# Reading a nanobody's interface with ferredoxin

The surface this nanobody covers on a ferredoxin from Thermoprotei combines helical stretches, a strand and neighbouring loops, with hydrophobic side chains lying among acidic ones. All structures here are computed, as is every verdict on whether a change strengthens, weakens or preserves binding; nothing is measured.

Target: MVKYKVSIDKDTCIGDGICISICPEVFEFDDEGKARIVEKYREEGKEYTGLVDASGELEDCLNQSEAMCPTQAIKLFKLE

Starting nanobody: QVQLVESGGGLVQAGGSLRLSCTASGRTDSIYVVAWFRQAPGKERDRVSAITWRGGITWYHDSVKGRFTISRDNAKNTVYLQMNSLKPEDTAVYYCAATVILDYPPAKPYEYWGQGTQVTVSS

Backbone model:
Amino acid sequence: MVKYKVSIDKDTCIGDGICISICPEVFEFDDEGKARIVEKYREEGKEYTGLVDASGELEDCLNQSEAMCPTQAIKLFKLE
Amino acid sequence: QVQLVESGGGLVQAGGSLRLSCTASGRTDSIYVVAWFRQAPGKERDRVSAITWRGGITWYHDSVKGRFTISRDNAKNTVYLQMNSLKPEDTAVYYCAATVILDYPPAKPYEYWGQGTQVTVSS
Repeated sequence: MVKYKVSIDKDTCIGDGICISICPEVFEFDDEGKARIVEKYREEGKEYTGLVDASGELEDCLNQSEAMCPTQAIKLFKLE
Repeated sequence: QVQLVESGGGLVQAGGSLRLSCTASGRTDSIYVVAWFRQAPGKERDRVSAITWRGGITWYHDSVKGRFTISRDNAKNTVYLQMNSLKPEDTAVYYCAATVILDYPPAKPYEYWGQGTQVTVSS
């Protein structure tokens, strides 16, 4: 189990939905059609930053979402 | 490669309904997101709805929410846009577009487009 801080740069996000398609447990559409963090994983008061304890398929889809993002709007940071 | 073909456009009176179809062919196993865009004369092309290919997660622009429904039939490689309670303001050429992952990474957003289908809503 690895703890990740996940952030989305809303200004560079182009709203293509790719990360939502890849990792719907973590990402959803916001009202503008851009990606945001689902409520379960949000840091308090934050829509575009979250903390996710991930392993297996969840860890895989998080990393794939960062890699596939067209504008590199999604960033993952491993925490200890 | 992915090819997209729209159908179902036409002329309809205000308050009426139309159902648009977008049928995909080619490398359809690589489609991740499909969206409907529309472009009215003299206007920019705007995204009105999107659906993830797997999972069926949808998004709607506020101007169509509650009136339009996007859905998919992956067995037929087809995405639908059910348009109800149409208004003259909905008059536009409607395009389907797809985000496809053929090469790893990054994805090219909405790289594939159909030729468009005209929707005209008369008052």

Numbering is sequential along each chain, rather than following an antibody scheme. Replacements are always in the binder, and the residues they touch belong to the target. Each variant is built on and compared with the parent, the best design so far.

## W53M

Problem: W53, in CDR2, has no steady contact with the target. How would you characterise the impact of W53M on the bound state?

Solution: The bound state is predicted to be stabilised, and W53M is carried forward. Methionine makes no steady contact either, so the contacts leave the gain unexplained.

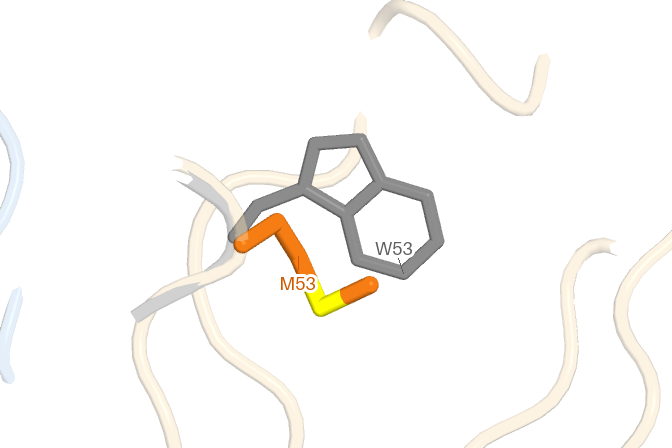
W53M, with no target residue near enough to draw; in all close-ups the old side chain is gray, the new one orange and the target's residues blue. Here and below, any dashes link polar atoms that lie close in one sampled model; a bond that most other predictions lack is treated as absent in the text.

## Y32T+R54S+T99K+I101F

Problem: Y32 in CDR1 lies against target I18 and S21, and R54 grazes S21 and I22. In CDR3, T99 touches I18, while I101 meets I18, I22 and M68. After these replacements, how well does the binder bind?

Solution: Probably far less well, the prediction says. The pose changes: F101 meets target E59, D60 and N63, and K99 forms a salt bridge with E66. These contacts apparently cannot compensate for the original fit.

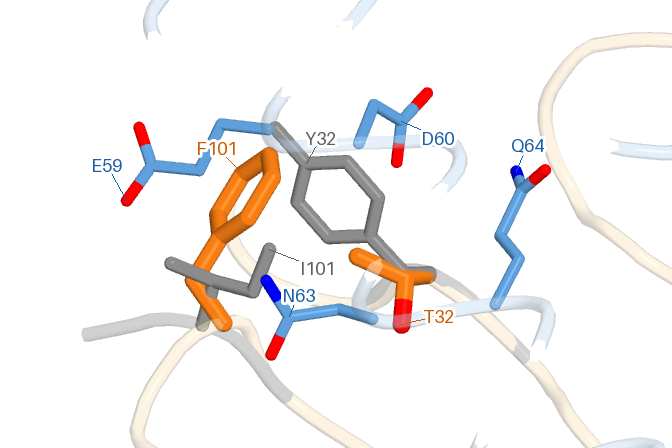
I101F and Y32T by target E59, D60, N63 and Q64, with the old binder laid onto the new pose.

## P109L

Problem: P109, in CDR3, rests on target I14, D16 and P70. Is P109L something you would regret ordering?

Solution: Probably; predicted binding gets much worse. Leucine keeps I14 and D16 but loses P70, and binder P106 leaves target M68. Proline's rigid ring may brace this parent's loop.

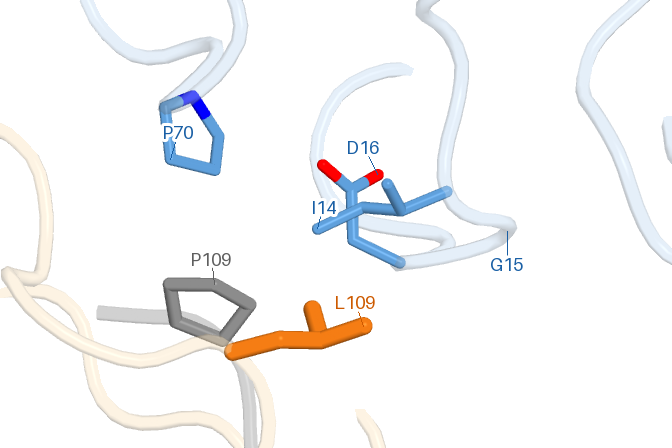
P109L beside target I14, G15, D16 and P70.

## K108L

Problem: K108, also in CDR3, has no lasting target contact. Does K108L damage binding?

Solution: It does; predicted binding suffers. Leucine only brushes P70, while binder Y32 loses target I18 and binder I57 loses P24. Other contacts form, leaving no clear cause.

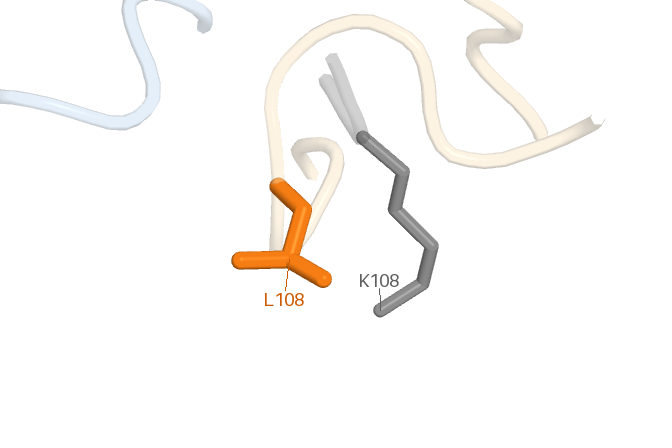
K108L, with no target residue near enough to draw.

## T28I+I57D+Y110A

Problem: T28 in CDR1 makes no steady contact. I57 in CDR2 lies on target I20, P24 and F29; Y110 in CDR3 touches D16 and hydrogen-bonds to the G15 backbone. What do these replacements do to the bound state?

Solution: They are predicted to stabilise it, and all three enter the parent. D57 hydrogen-bonds to the F29 backbone, and the backbones of binder M53 and R54 bond to target S21. I28 and A110 lack steady contacts. Better polar anchoring of CDR2 is plausible, though this variant cannot apportion credit.

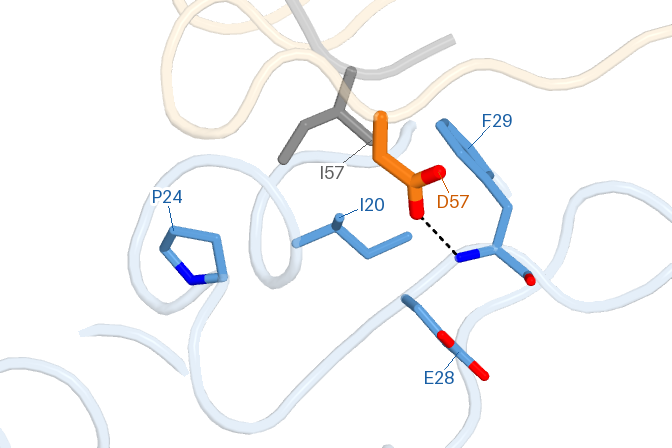
I57D beside target I20, P24, E28 and F29.

## R54N+D57I+T58N+T99R

Problem: In CDR2, R54 bonds to target S21, D57 bonds to the F29 backbone, and T58 skims F29. T99 only grazes D16 and I18. How well does this variant bind?

Solution: Probably less well, as modelled. N54 still bonds to S21, and R99 reaches D16. I57 recovers its hydrophobic contacts but cannot make the side-chain hydrogen bond to F29, which may matter more.

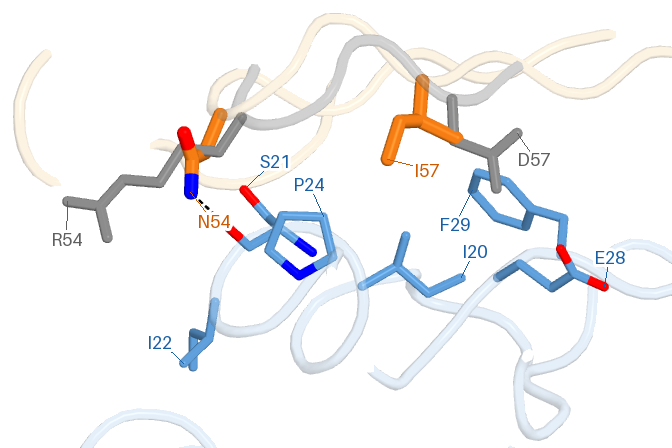
R54N and D57I by target I20, S21, I22, P24, E28 and F29.

## D57S

Problem: D57 both touches target F29 and bonds to its backbone. Would you regret ordering D57S?

Solution: Probably; predicted binding gets worse. Serine touches F29 without the hydrogen bond, and binder M53 loses its bond to S21. This lone replacement supports aspartate here, perhaps because its carboxylate reaches a backbone NH that shorter serine misses.

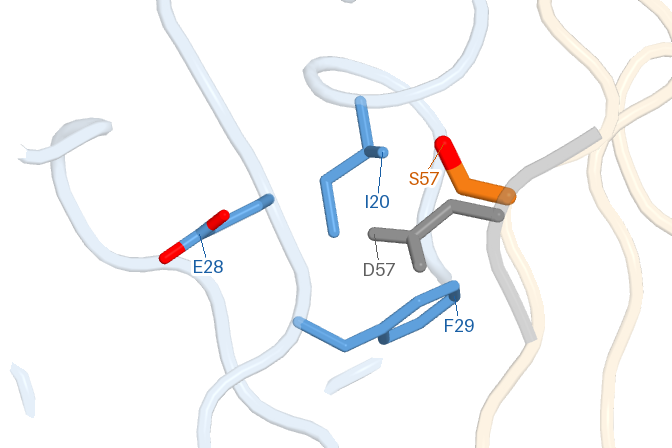
D57S beside target I20, E28 and F29.

## Y32R+T99W+A107G

Problem: Y32 covers target I18, S21 and I22, T99 grazes D16 and I18, and A107 in CDR3 sits against M68. Do these replacements damage binding?

Solution: They do; predicted binding suffers badly. W99 touches D16, but R32 loses I22, G107 scarcely reaches M68, and binder M53 and R54 lose their backbone bonds to S21. Thinner hydrophobic coverage may contribute.

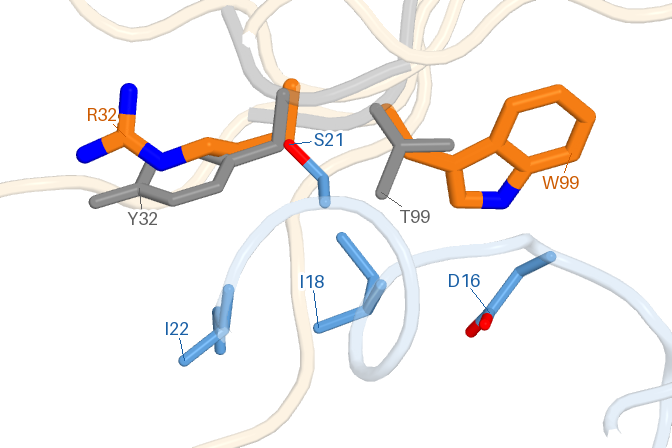
Y32R and T99W by target D16, I18, S21 and I22.

## Y32M+T99K+P105E+P109L

Problem: Y32 still covers target I18, S21 and I22, and T99 grazes D16 and I18. In CDR3, P105 has no steady partner, and P109 now only brushes I18 and M68. How is the bound state affected?

Solution: It is predicted to be stabilised, and all four replacements are kept. M32 preserves tyrosine's contacts, K99 lies against D16 and I18, and L109 meets M68 and P70. E105 has no steady partner, while binder Y104 gains target Q64. P109L hurt alone in an earlier parent, so its effect may depend on the surrounding loop.

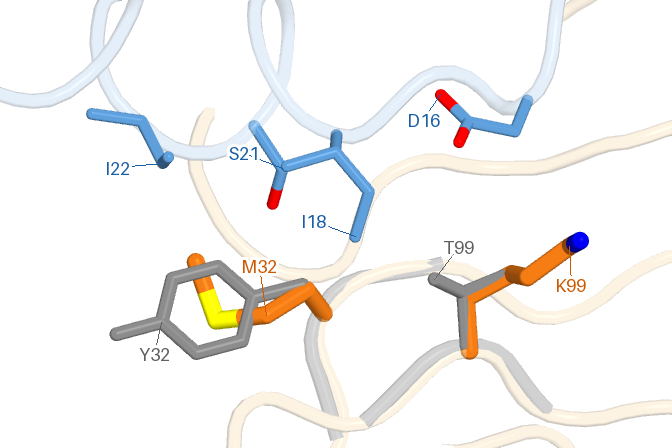
Y32M and T99K by target D16, I18, S21 and I22.

## V33F+T58M+Y104L

Problem: V33 in CDR1 sits on target G17, T58 skims F29, and Y104 in CDR3 touches Q64 and M68. How well does the binder bind afterwards?

Solution: Its predicted binding is far weaker. F33 spreads over D16, G17 and I18, but L104 loses its partners, and binder M53 and R54 detach from S21. A bulky ring against glycine may push the neighbouring loop away.

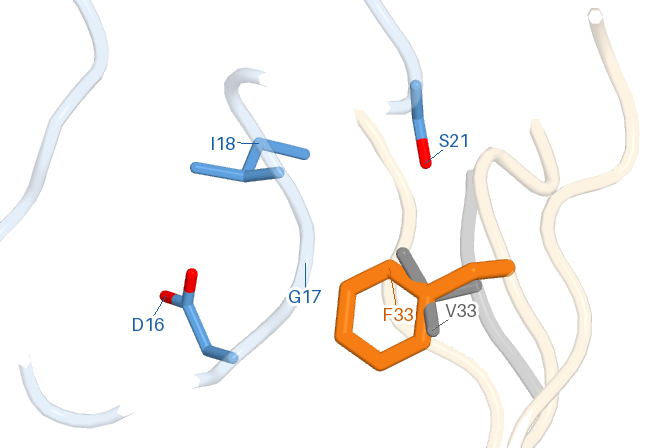
V33F beside target D16, G17, I18 and S21.

## D57E+T58N+K99A

Problem: D57 touches target E28 and bonds to F29, T58 skims F29, and K99 rests on D16 and I18. Is this an order you would regret?

Solution: Probably; predicted binding falls sharply. E57 touches I20 and F29 without the backbone bond, and A99 hardly reaches I18. Glutamate keeps the charge, suggesting that length matters too, although it is not tested alone.

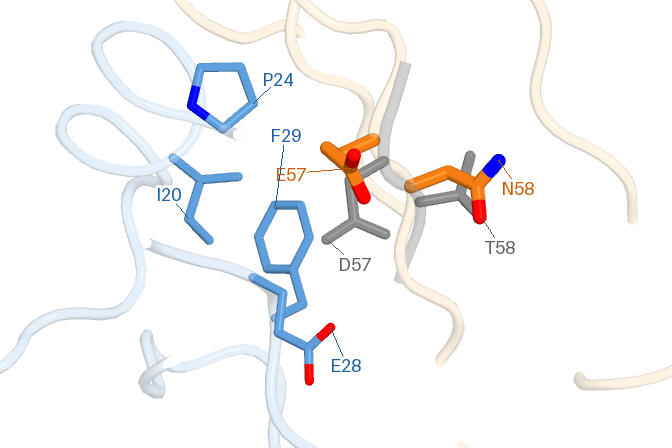
D57E and T58N by target I20, P24, E28 and F29.

## A50L+T52S+R54S+K99I

Problem: In CDR2, A50 grazes target F29, T52 contacts I20, S21 and F29, and R54 bonds to S21 and I22. K99 touches D16 and I18. Does this combination damage binding?

Solution: It does, severely, in the prediction. L50 reaches D16 and F29, but S52 retains only S21, S54 loses I22, and I99 loses I18. Threonine's methyl group may help fill the space by I20 and F29.

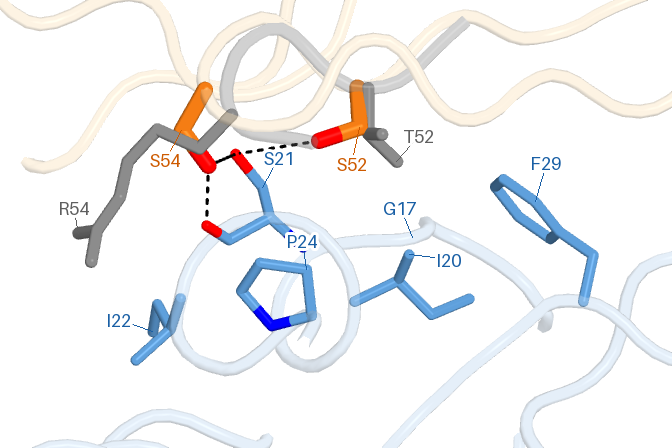
R54S and T52S by target G17, I20, S21, I22, P24 and F29.

## R54G+G55R+W59Y+Y104H

Problem: R54 holds target S21 and I22, and G55 brushes P24. W59, in CDR2, lies over F29, E32 and G33 and bonds to the D31 backbone. Y104 touches Q64 and M68. What happens to the bound state?

Solution: It is predicted to be strongly destabilised. R55 gains P24, but G54 loses its bonds and H104 its contacts. Y59 keeps the packing without the D31 bond, plausibly for want of tryptophan's ring NH. Any of these losses could contribute.

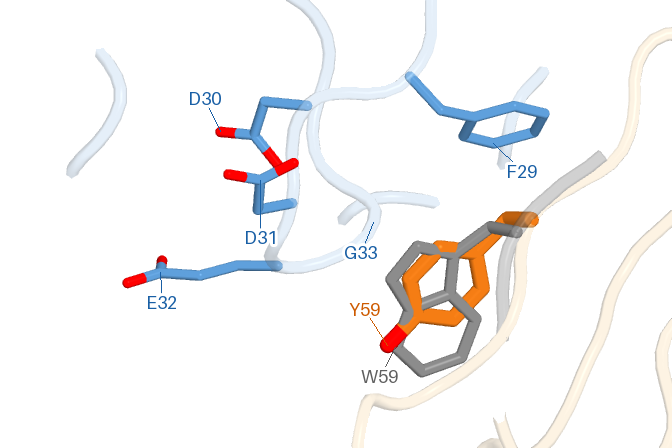
W59Y beside target F29, D30, D31, E32 and G33.

## D57Y+T58R+L109I

Problem: D57 bonds to the target's F29 backbone, T58 skims F29, and L109 rests on M68 and P70. How well does this variant bind?

Solution: Far less well, by prediction. Y57 spreads across I20, P24, E28 and F29, bonding to the P24 backbone instead, while I109 trades P70 for I18. Broader coverage seemingly cannot replace the specific fit.

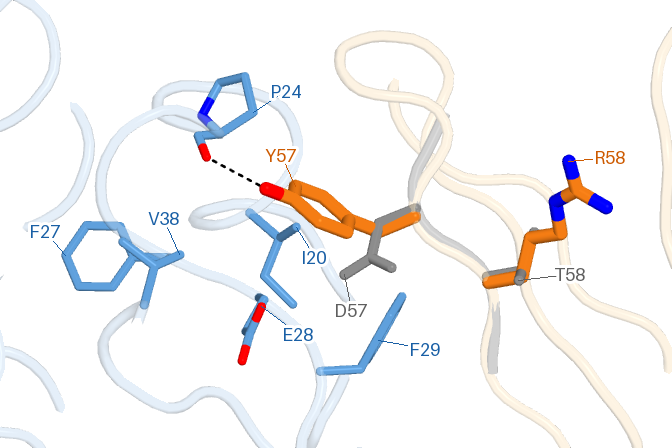
D57Y and T58R by target I20, P24, F27, E28, F29 and V38.

## V33T+T52R+D57E

Problem: V33 sits on target G17, T52 on I20, S21 and F29, and D57 on E28 and F29. Would you regret ordering these replacements?

Solution: Probably; predicted binding is much worse. No reliable pose emerges, so new contacts cannot be assigned. Arginine may crowd threonine's site, but that is conjecture.

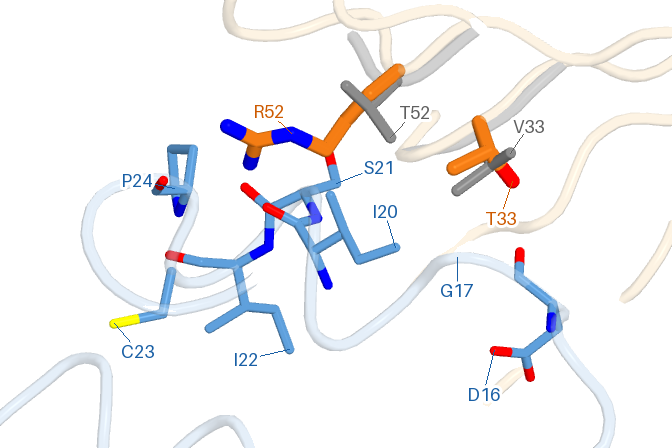
T52R and V33T by target D16, G17, I20, S21, I22, C23 and P24, with the variant laid onto the parent's pose.

## T58F

Problem: T58 makes only glancing contact with target F29. Does T58F damage binding?

Solution: It doesn't; predicted binding is about the same, and the parent stays. Phenylalanine also just skims F29, suggesting that this side chain points away from the interface.

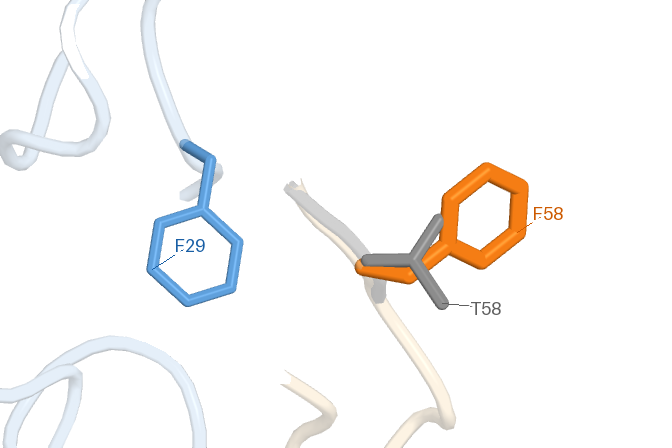
T58F near target F29.

## M32A+R54S+I101W

Problem: M32 covers target I18, S21 and I22, R54 bonds to S21 and I22, and I101 touches I22 and M68. How would you characterise the effect on the bound state?

Solution: It is predicted to be greatly destabilised. A32 keeps only its backbone bond to S21, S54 loses I22, and W101 gains no new partner. Shortening side chains probably leaves the hydrophobic patch poorly covered.

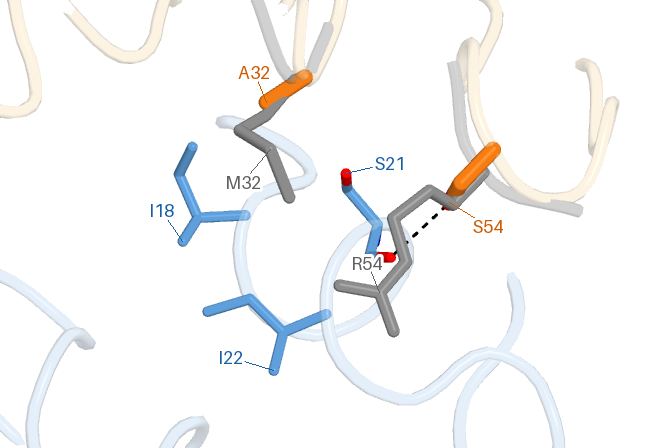
M32A and R54S by target I18, S21 and I22.

## S30L+M32Y+L109V+A110E

Problem: S30 in CDR1 and A110 lack steady contacts. M32 covers target I18, S21 and I22, and L109 touches M68 and P70. How well does the binder bind afterwards?

Solution: Probably less well, as computed. Y32 loses I18, and V109 exchanges M68 and P70 for I18, perhaps because valine is shorter. L30 and E110 find no steady partner.

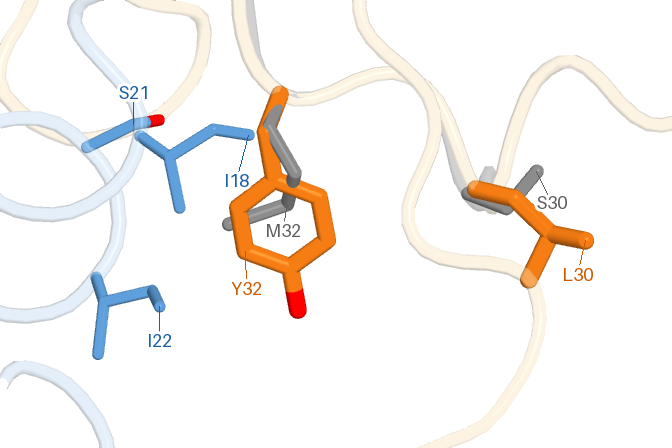
M32Y and S30L by target I18, S21 and I22.

## M32Y

Problem: M32 lies against target I18, S21 and I22, with a backbone bond to S21. Would you regret ordering M32Y alone?

Solution: Probably; predicted binding gets worse. Tyrosine shifts toward G17 and bonds to D16, abandoning I22. Binder K99 gains a salt bridge with D16, but binder M53 and R54 lose their backbone bonds to S21. Flexible methionine seems to fit this parent with less disturbance to CDR2.

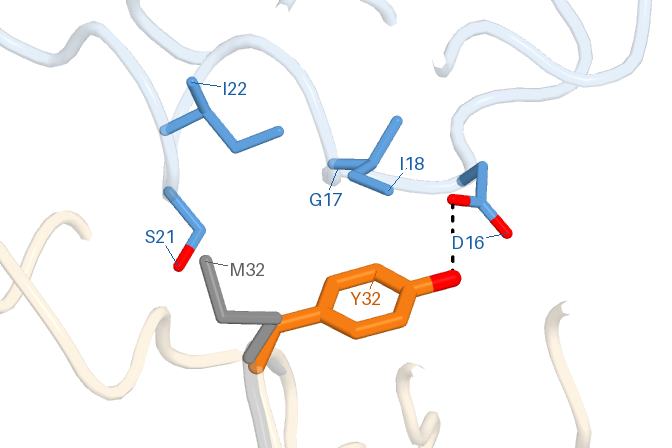
M32Y beside target D16, G17, I18, S21 and I22.

## What this target wants

The best design carries T28I+Y32M+W53M+I57D+T99K+P105E+P109L+Y110A. Its predicted binding is far better than the starting nanobody's, and its interface is modelled with confidence.

Final nanobody: QVQLVESGGGLVQAGGSLRLSCTASGRIDSIMVVAWFRQAPGKERDRVSAITMRGGDTWYHDSVKGRFTISRDNAKNTVYLQMNSLKPEDTAVYYCAAKVILDYEPAKLAEYWGQGTQVTVSS

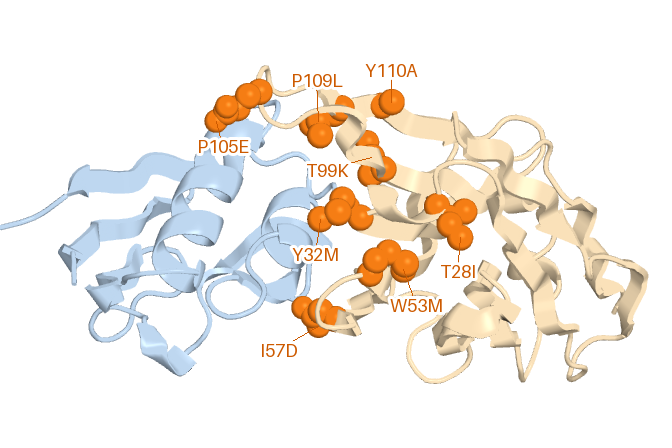
The final complex, with the target pale blue, the binder pale orange and the side chains that differ from the start as orange spheres.

The predictions favour hydrophobic coverage of target I18, I22, M68 and P70, supplied by binder M32, I101, Y104, A107 and L109. They favour compact V33 and T52 against target G17 and I20, and long K99 beside D16 and I18. Hydrogen bonds complete the fit: the backbones of binder residues 32, 53 and 54 hold target S21, while D57, W59 and framework R47 engage the target's backbone at F29, D31, and G15 and G33, respectively.

Single replacements support methionine over tryptophan at binder position 53, methionine over tyrosine at 32, and aspartate over serine at 57, while 58 tolerates phenylalanine. The other preferences are less certain, resting on combined replacements or modelled contacts. The predictions discourage extra bulk at 33 and 52, trimming 32 or 54, giving up aspartate at 57, and gaining contacts at the expense of the hydrogen bonds to target S21 and F29.